Fitting a minibinder to a Vibrio C1q domain-containing protein

The site on this Vibrio C1q domain-containing protein posed a mixed chemical problem. A helix lay beside a β-strand, and together they presented nonpolar side chains, charged groups and backbone hydrogen-bonding groups. A binder had to repay the cost of stripping water from whichever polar groups it covered. All structures and binding effects described here were computed, and none was measured.

The target sequence was: MLTSFQSFAAPGWSGKSKISSIYALNETQALVKLASFRNPHNCEVNSSGDIILNPLTNKTWFTILLSAHMAGKEVDIWVNASCDKTHWVGPTFATIGHVRIF

The 82-residue starting binder was: SRSERRLRAILRAEGLAFRARRLKDGTLEVDILYTKSQIDRVDRALVLVIKYLPPFTVEIAQGGPVTLTMSAEAEAAAEAEN

Co-folded model of the target and the binder:
């Protein structure tokens, strides 16, 4: 029997951190990059972002994340056990379950 | 406290209902009670809280309530600045 260590994908907190950038790809896709991101689901993130959200369907999350970024506040984000792609082929980013602003 | 009064004023200015309670450890917990039609009001209020009321932590679950909390320690620190 061959056994291997498998990454266990799970939801969890990203870790308290400031936002380093918000990158609006289009009307329905925005990327948030955290200065320090614990990646509990092991999504394939890159320098453009860690976490993806839809600013239209999740307007309040986008609003408070933008406000926190502008105010230099730390955030902690509960990321789901799921990763989502941009409209282009590339890495997958974590999706949001909860947003906490400090 | 000034922080609690300022929060209540912000929420009242937007016509937002809320439920406030003190926990046993002195934490003030405030839930904003809003309908889907009031999302813009909630957004405006939260921008002001994040910018001007640092003693409050803001938490929002997807599709869930907006909860604001202020620890007794944060409240005391904010009061001492005045």
């Amino acid at each position: 029997m061959l056994t291997s260590f498998q990454s266990f994908a799970a939801p969890g907190w990203s870790g308290k951190s400031k936002i380093s950038s918000i990158y609006a790809l289009n009307e329905t896709q925005a990327l948030v990059k955290l200065a320090s991101f614990r990646n509990p689901h092991n999504c394939e993130v890159n320098s453009s972002g860690d976490i993806i959200l839809n600013p239209l369907t999740n307007k309040t999350w986008f609003t408070i994340l933008l406000s926190a970024h502008m105010a230099g506040k730390e955030v902690d984000i509960w990321v789901n056990a799921s990763c989502d792609k941009t409209h282009w082929v590339g890495p997958t980013f974590a999706t949001i379950g909860h947003v906490r602003i400090f | 406290s000034r922080s609690e009064r300022r929060l209540r004023a912000i929420l009242r200015a937007e016509g937002l209902a809320f439920r406030a309670r003190r926990l046993k450890d002195g934490t003030l917990e405030v839930d904003i009670l809003y309908t889907k039609s009031q999302i813009d009001r909630v957004d405006r209020a939260l921008v002001l809280v994040i910018k001007y009321l640092p003693p409050f932590t803001v938490e929002i679950a997807q599709g869930g309530p907006v909860t604001l909390t202020m620890s007794a320690e944060a409240e005391a620190a904010a009061e001492a600045e005045n």

The starting design could not be placed on the target with confidence. It served as the first running best, and each step was made on the running best and compared with it.

The first step, V58L, made the modelled interface deteriorate. The edit lengthened a side chain in the binder's third strand and moved its branch away from the backbone. Neither version had a reliable pose, so contacts could not explain the result. Val58 stayed.

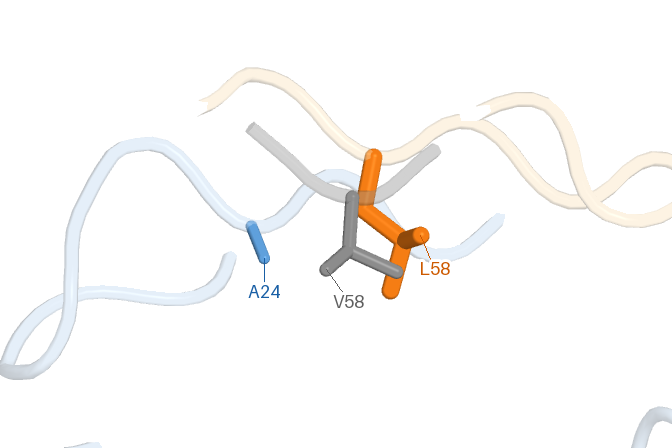
V58L near target Ala24, with the old binder laid onto the new pose; in the close-ups the old side chain is gray, the new one orange and target residues blue. These views use one predicted model apiece and draw its polar contacts as dashes; the discussion ignores those that don't recur across predictions.

With I50L, the modelled interface deteriorated. This swap in the binder's second helix kept the side chain's volume and changed its branching. The placement remained uncertain, leaving the cause unknown, and Ile50 was kept.

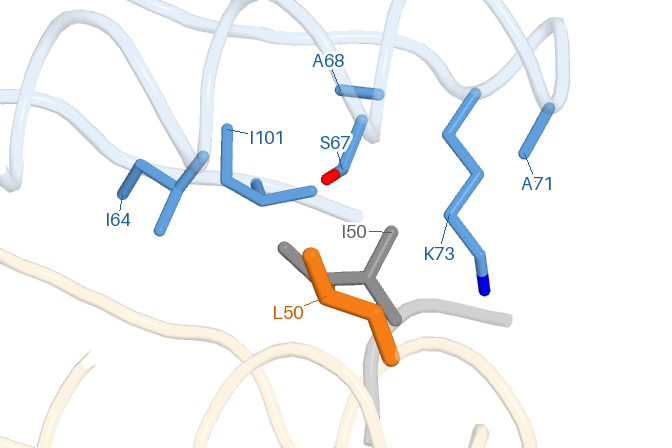
I50L with target Ile64, Ser67, Ala68, Ala71, Lys73 and Ile101.

D43E caused the modelled interface to deteriorate. Glutamate preserved the negative charge on the binder's second helix but held it one methylene farther out. Again there was no dependable pose to interpret, and the edit was dropped.

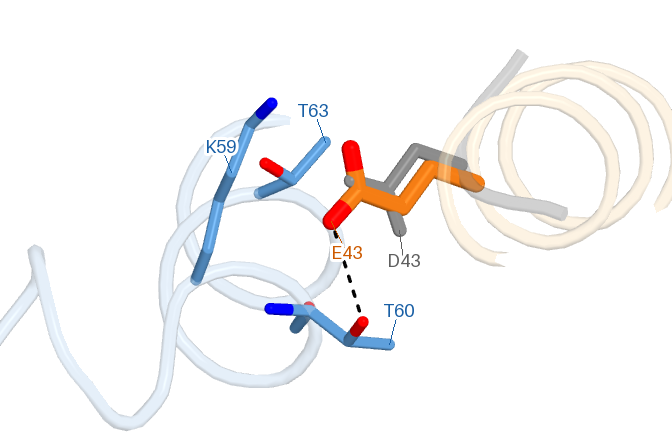
D43E with target Lys59, Thr60 and Thr63.

After I60V, the modelled interface improved greatly. The binder now took a well-defined position, with Val60 of its third strand nestled against target Thr60, Trp61 and Ile64. The valine's backbone hydrogen-bonded to target Trp61 and to the backbone of target Val99, as in strand pairing. Removing one carbon plausibly let the strand come close enough to make these bonds. This design became the running best.

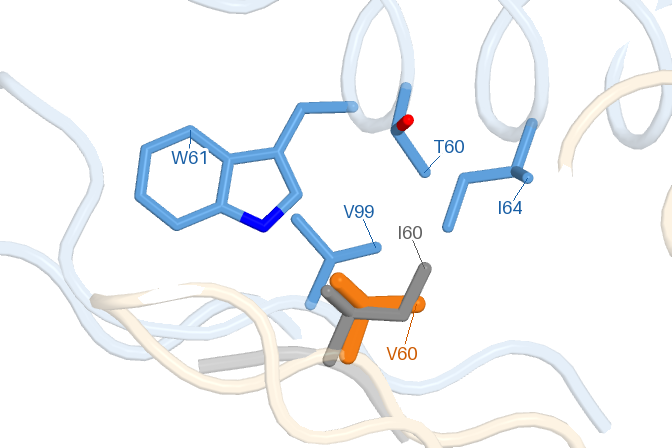
I60V with target Thr60, Trp61, Ile64 and Val99.

V60L made the modelled interface deteriorate sharply. Leucine retained the valine's contacts, but along the strand binder Glu59 stopped resting on target His98, and binder Gln62 lost its packing against target Gly97. Like isoleucine, leucine probably fitted this space poorly, and here the cost appeared at neighbouring residues. Val60 remained.

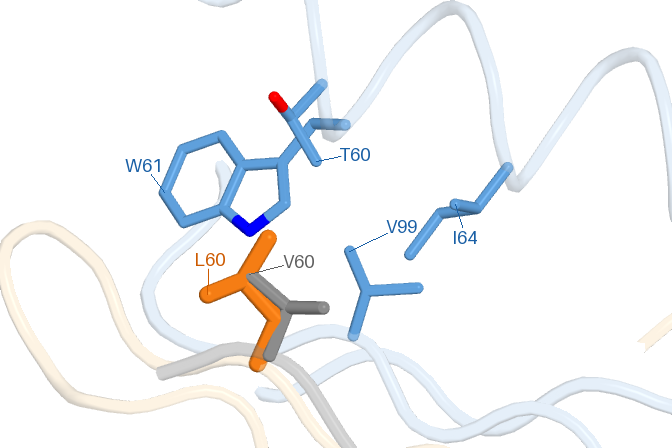
V60L with target Thr60, Trp61, Ile64 and Val99.

Next came F56Y, and the modelled interface improved. In the loop before the binder's third strand, phenylalanine had only grazed target Ile101, while tyrosine grazed Phe102 as well. The added hydroxyl might have suited a partly exposed position, but such faint contacts did not explain the gain. Tyr56 joined Val60 in the running best.

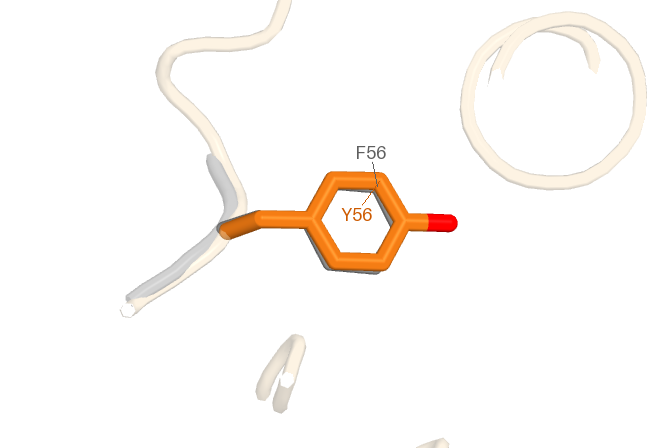
F56Y, with no target residue close enough to be drawn.

Under D43F+Y56L, the modelled interface deteriorated severely, and the binder's placement became uncertain. Binder Asp43 had formed a salt bridge with target Lys59, hydrogen-bonded to Thr60 and lain against Thr60 and Thr63. Phenylalanine could supply neither polar interaction, while leucine removed the loop's aromatic ring. Either edit could have been responsible, and both were discarded.

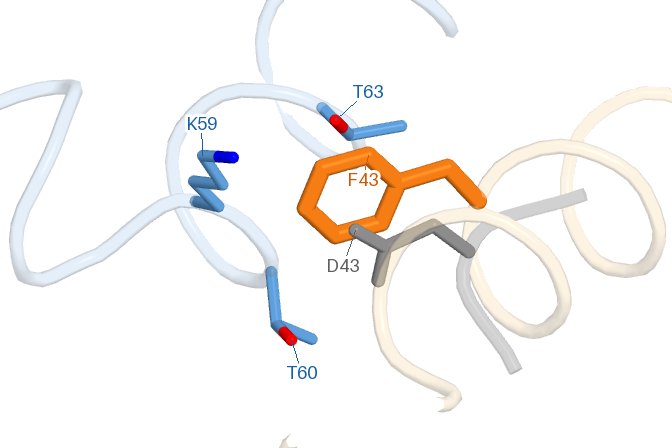
D43F with target Lys59, Thr60 and Thr63.

D43R+Y56M led to a large deterioration of the modelled interface. No reliable pose survived. Arginine put a positive charge where the binder's aspartate had paired with target Lys59, and methionine replaced the rigid loop ring with a flexible chain. Repulsion was plausible, but this step could not separate the two effects, and neither edit was kept.

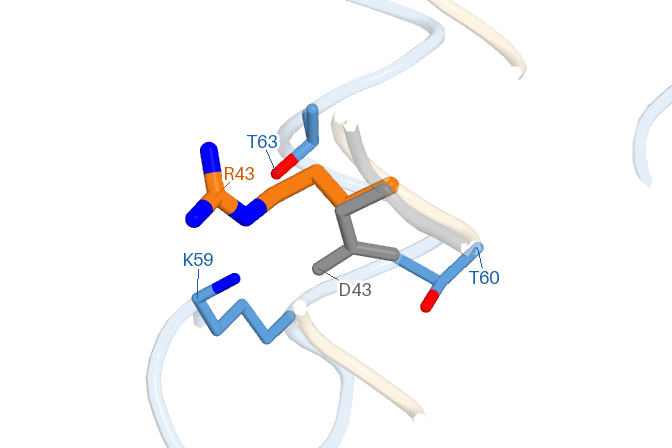
D43R with target Lys59, Thr60 and Thr63, the variant laid onto the earlier design's pose.

With D40R, the modelled interface deteriorated markedly. Binder Asp40, a helical turn from Asp43, had also formed a salt bridge with target Lys59. Arginine found no lasting partner, and Asp43 lost its packing against target Thr63. The lysine appeared to favor acidic neighbours that helped seat the binder's helix, so Asp40 stayed.

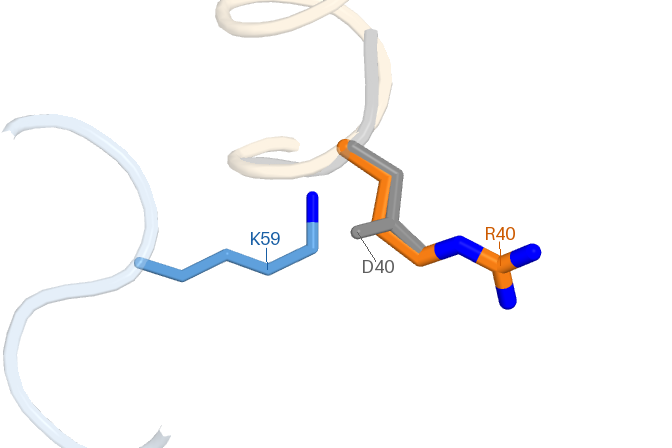
D40R with target Lys59.

The modelled interface deteriorated with D43E+V60Q. Binder Glu43 lay against target Lys59 without a salt bridge and hydrogen-bonded to Thr63 in place of Thr60. Binder Gln60 kept the backbone bonds and its contact with target Trp61, but traded packing against Thr60 and Ile64 for a hydrogen bond to Thr60.

The surroundings shifted too. Binder Asp40 lost its salt bridge, Ile50 moved from target Ile101 to Lys73, and binder Ile39 and Val58 gained contacts with target Lys59 and Ile64, respectively. The new contacts apparently did not repay the losses, though neither edit could be blamed alone. The running best was unchanged.

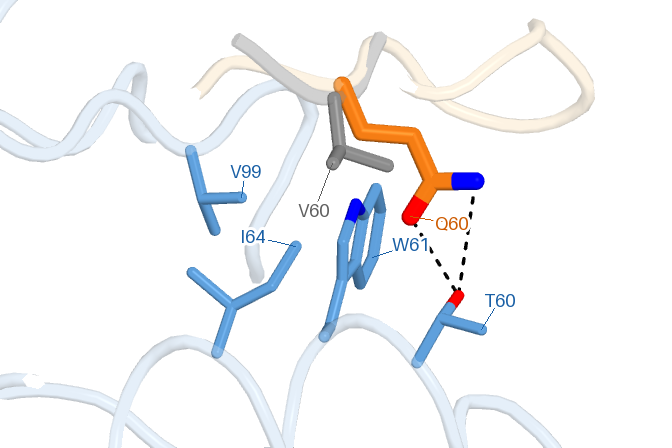
V60Q with target Thr60, Trp61, Ile64 and Val99.

T57F brought a steep deterioration in the modelled interface. Binder Thr57, in the third strand, had rested against target Arg100 and Phe102, whereas the variant could not be placed confidently. A ring beside Phe102 might have offered aromatic contact, but its shape probably did not suit the space. The edit was rejected.

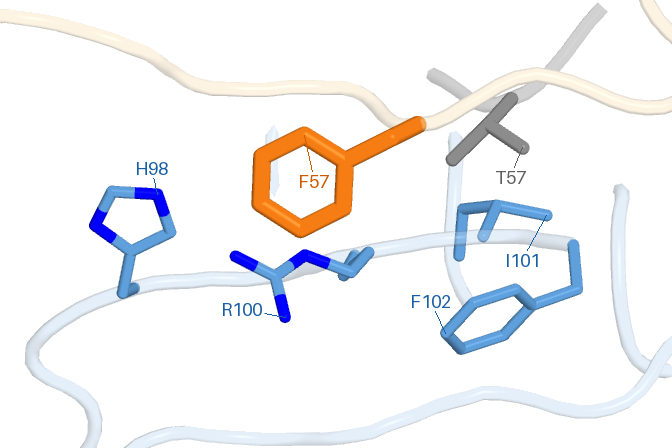
T57F with target His98, Arg100, Ile101 and Phe102, the variant laid onto the earlier design's pose.

With T57I+E59D, the modelled interface improved. Binder Ile57 met target Arg100 and Phe102 as threonine had, keeping a branch at the β-carbon while offering more nonpolar surface. Binder Asp59 preserved the glutamate's hydrogen bond to target His98 and its salt bridge and packing with Arg100, and it also lay against His98. The shorter acid may have fitted more snugly, but the credit could not be divided. Both edits entered the running best.

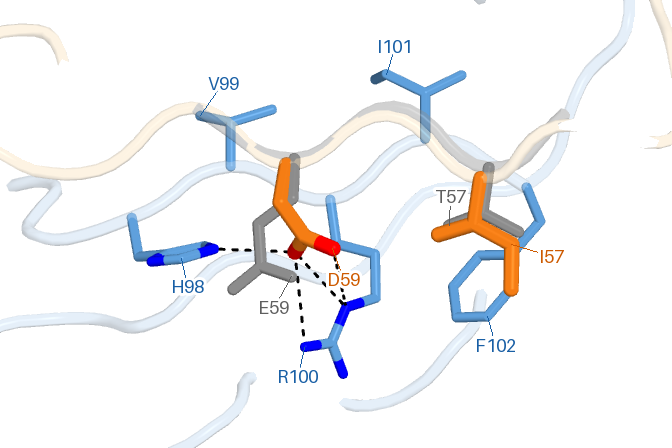
T57I+E59D with target His98, Val99, Arg100, Ile101 and Phe102.

I57L made the modelled interface deteriorate greatly. Leucine still touched target Arg100 and Phe102, and binder Ala61 even gained contact with His98, so the contacts did not account for the loss. Threonine and isoleucine both branch at the β-carbon, which favors a strand conformation, whereas leucine and phenylalanine do not. That difference offered a possible explanation, and Ile57 was retained.

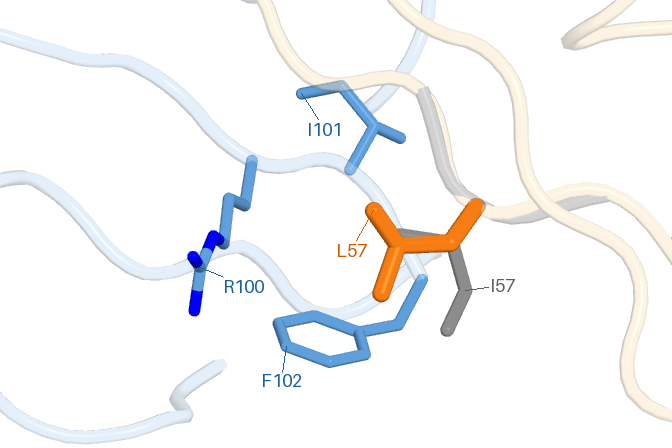
I57L with target Arg100, Ile101 and Phe102.

Under Y56M, the modelled interface deteriorated heavily. Binder Tyr56 had merely brushed target Ile101 and Phe102, yet its replacement left no trustworthy pose. The ring may have supported the binder's own loop and the strand that followed it. Tyr56 stayed, and the result warned against reading the earlier D43R+Y56M loss as evidence of charge repulsion alone.

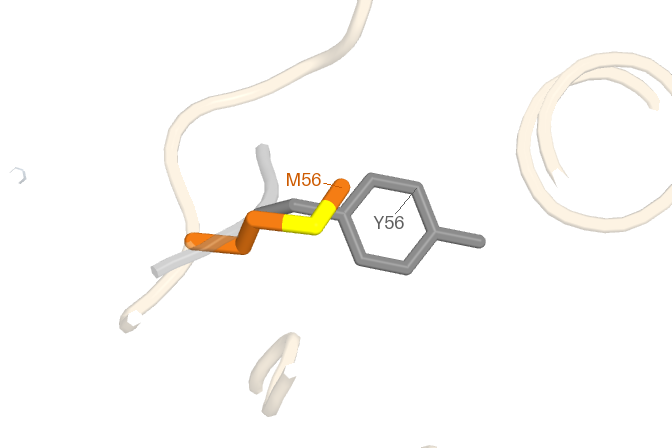
Y56M, with the variant laid onto the earlier design's pose and no target residue close enough to be drawn.

I57Y+V60Y caused a large deterioration of the modelled interface. The binder lost its defined position, and with it the contacts of Ile57 with target Arg100 and Phe102 and of Val60 with the target's helix and strand. Crowding by the rings would have agreed with the earlier results at both positions, but their separate effects were unknown. Neither was carried forward.

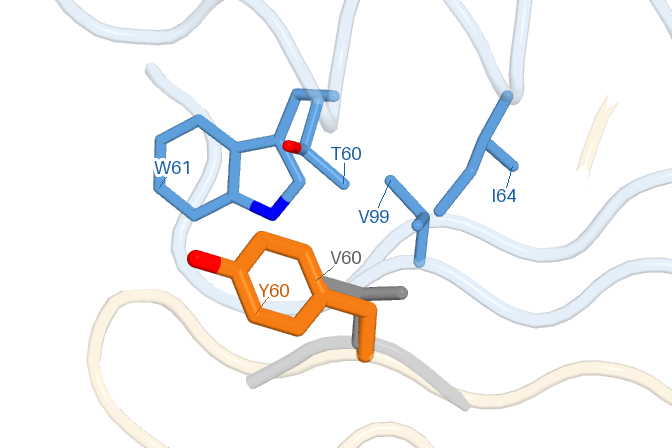
V60Y with target Thr60, Trp61, Ile64 and Val99.

After L46R, the modelled interface deteriorated sharply. Leu46, on the binder's second helix, had lain against target Ile64, and with arginine the pose became unreliable. Burying a charge against a hydrocarbon side chain was a likely penalty, so leucine remained.

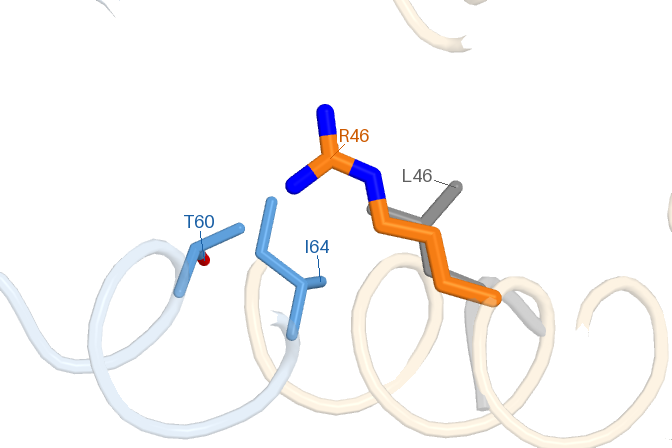
L46R with target Thr60 and Ile64, the variant laid onto the earlier design's pose.

V47A+A61H made the modelled interface deteriorate. On the binder's helix, Val47 had lightly touched target Thr63 and Ser67, while alanine reached only Ser67. On its strand, Ala61 had skimmed target Trp61, Gly97 and His98, while histidine pressed against His98 and hydrogen-bonded to it. The added bond did not ensure a gain, and the contacts did not reveal which edit was costly. Both were dropped.

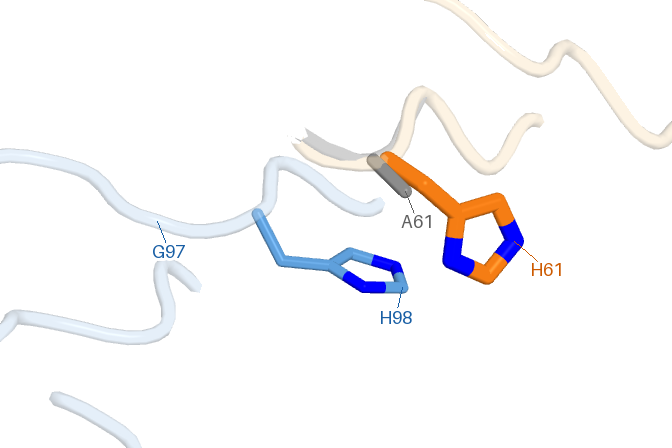
A61H with target Gly97 and His98.

With I39N, the modelled interface was essentially unchanged. Ile39, on the binder's second helix, had made only glancing contact with target Lys59 and Thr60, and asparagine formed a hydrogen bond to Thr60. At the rim of an interface, such a bond may do little more than replace one to water. The running best kept Ile39.

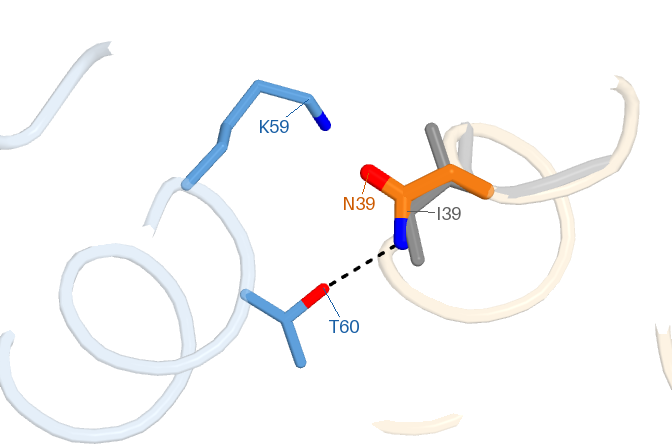
I39N with target Lys59 and Thr60.

D43L made the modelled interface deteriorate severely. Leucine lay against target Lys59, Thr60 and Thr63, but the aspartate's salt bridge and hydrogen bond were gone, and binder Asp59 lost its packing against target His98. Because leucine roughly resembles aspartate in shape, this single edit pointed to the importance of the carboxylate. Asp43 was kept.

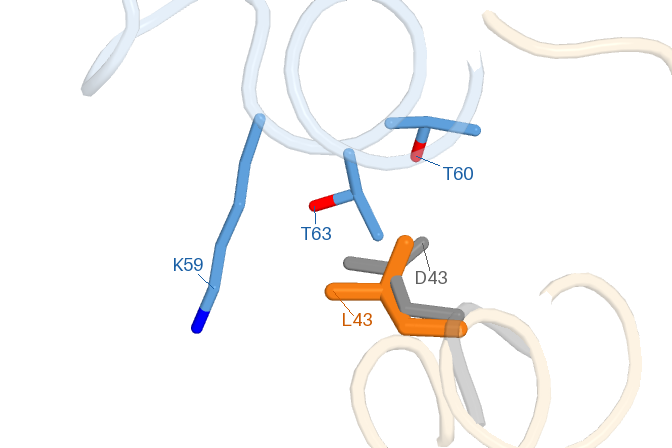
D43L with target Lys59, Thr60 and Thr63.

The overall best design carried F56Y+T57I+E59D+I60V. Its predicted interface was confident and greatly improved over the start, and its sequence was: SRSERRLRAILRAEGLAFRARRLKDGTLEVDILYTKSQIDRVDRALVLVIKYLPPYIVDVAQGGPVTLTMSAEAEAAAEAEN

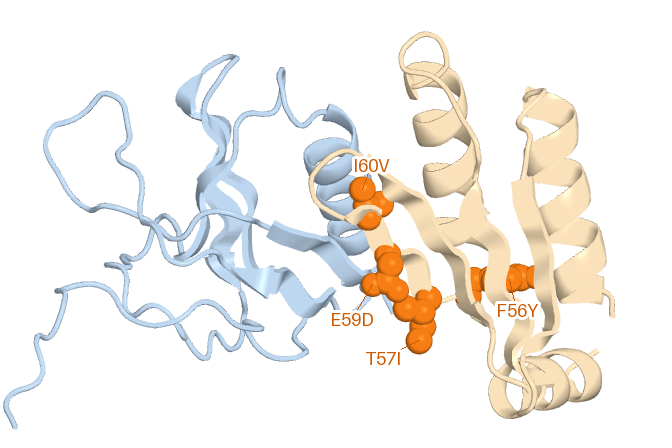
The whole final complex, with the target pale blue, the binder pale orange and the side chains that differ from the start as orange spheres.

The predictions favored a binder strand paired with the target's strand, through backbone bonds from binder Val58, Val60 and Gln62 to target Ile101, Val99 and Gly97, respectively. Along it, they favored a small valine at binder position 60 against target Thr60, Trp61 and Ile64, and a β-branched residue at 57 against Arg100 and Phe102. An acid at binder position 59 served target His98 and Arg100, and the preceding loop did best with an aromatic residue at 56, preferably tyrosine.

On the binder's helix, the predictions favored aspartates at 40 and 43 facing target Lys59, with the short reach of Asp43 preferred to glutamate. Nonpolar Leu46 and Ile50 covered target Ile64, and Ile50 also reached Ser67 and Ile101. The changes to avoid, by these predictions, were removing or reversing those negative charges, placing a charge at binder position 46, enlarging 60, putting leucine or a ring at 57, and giving up the ring at 56.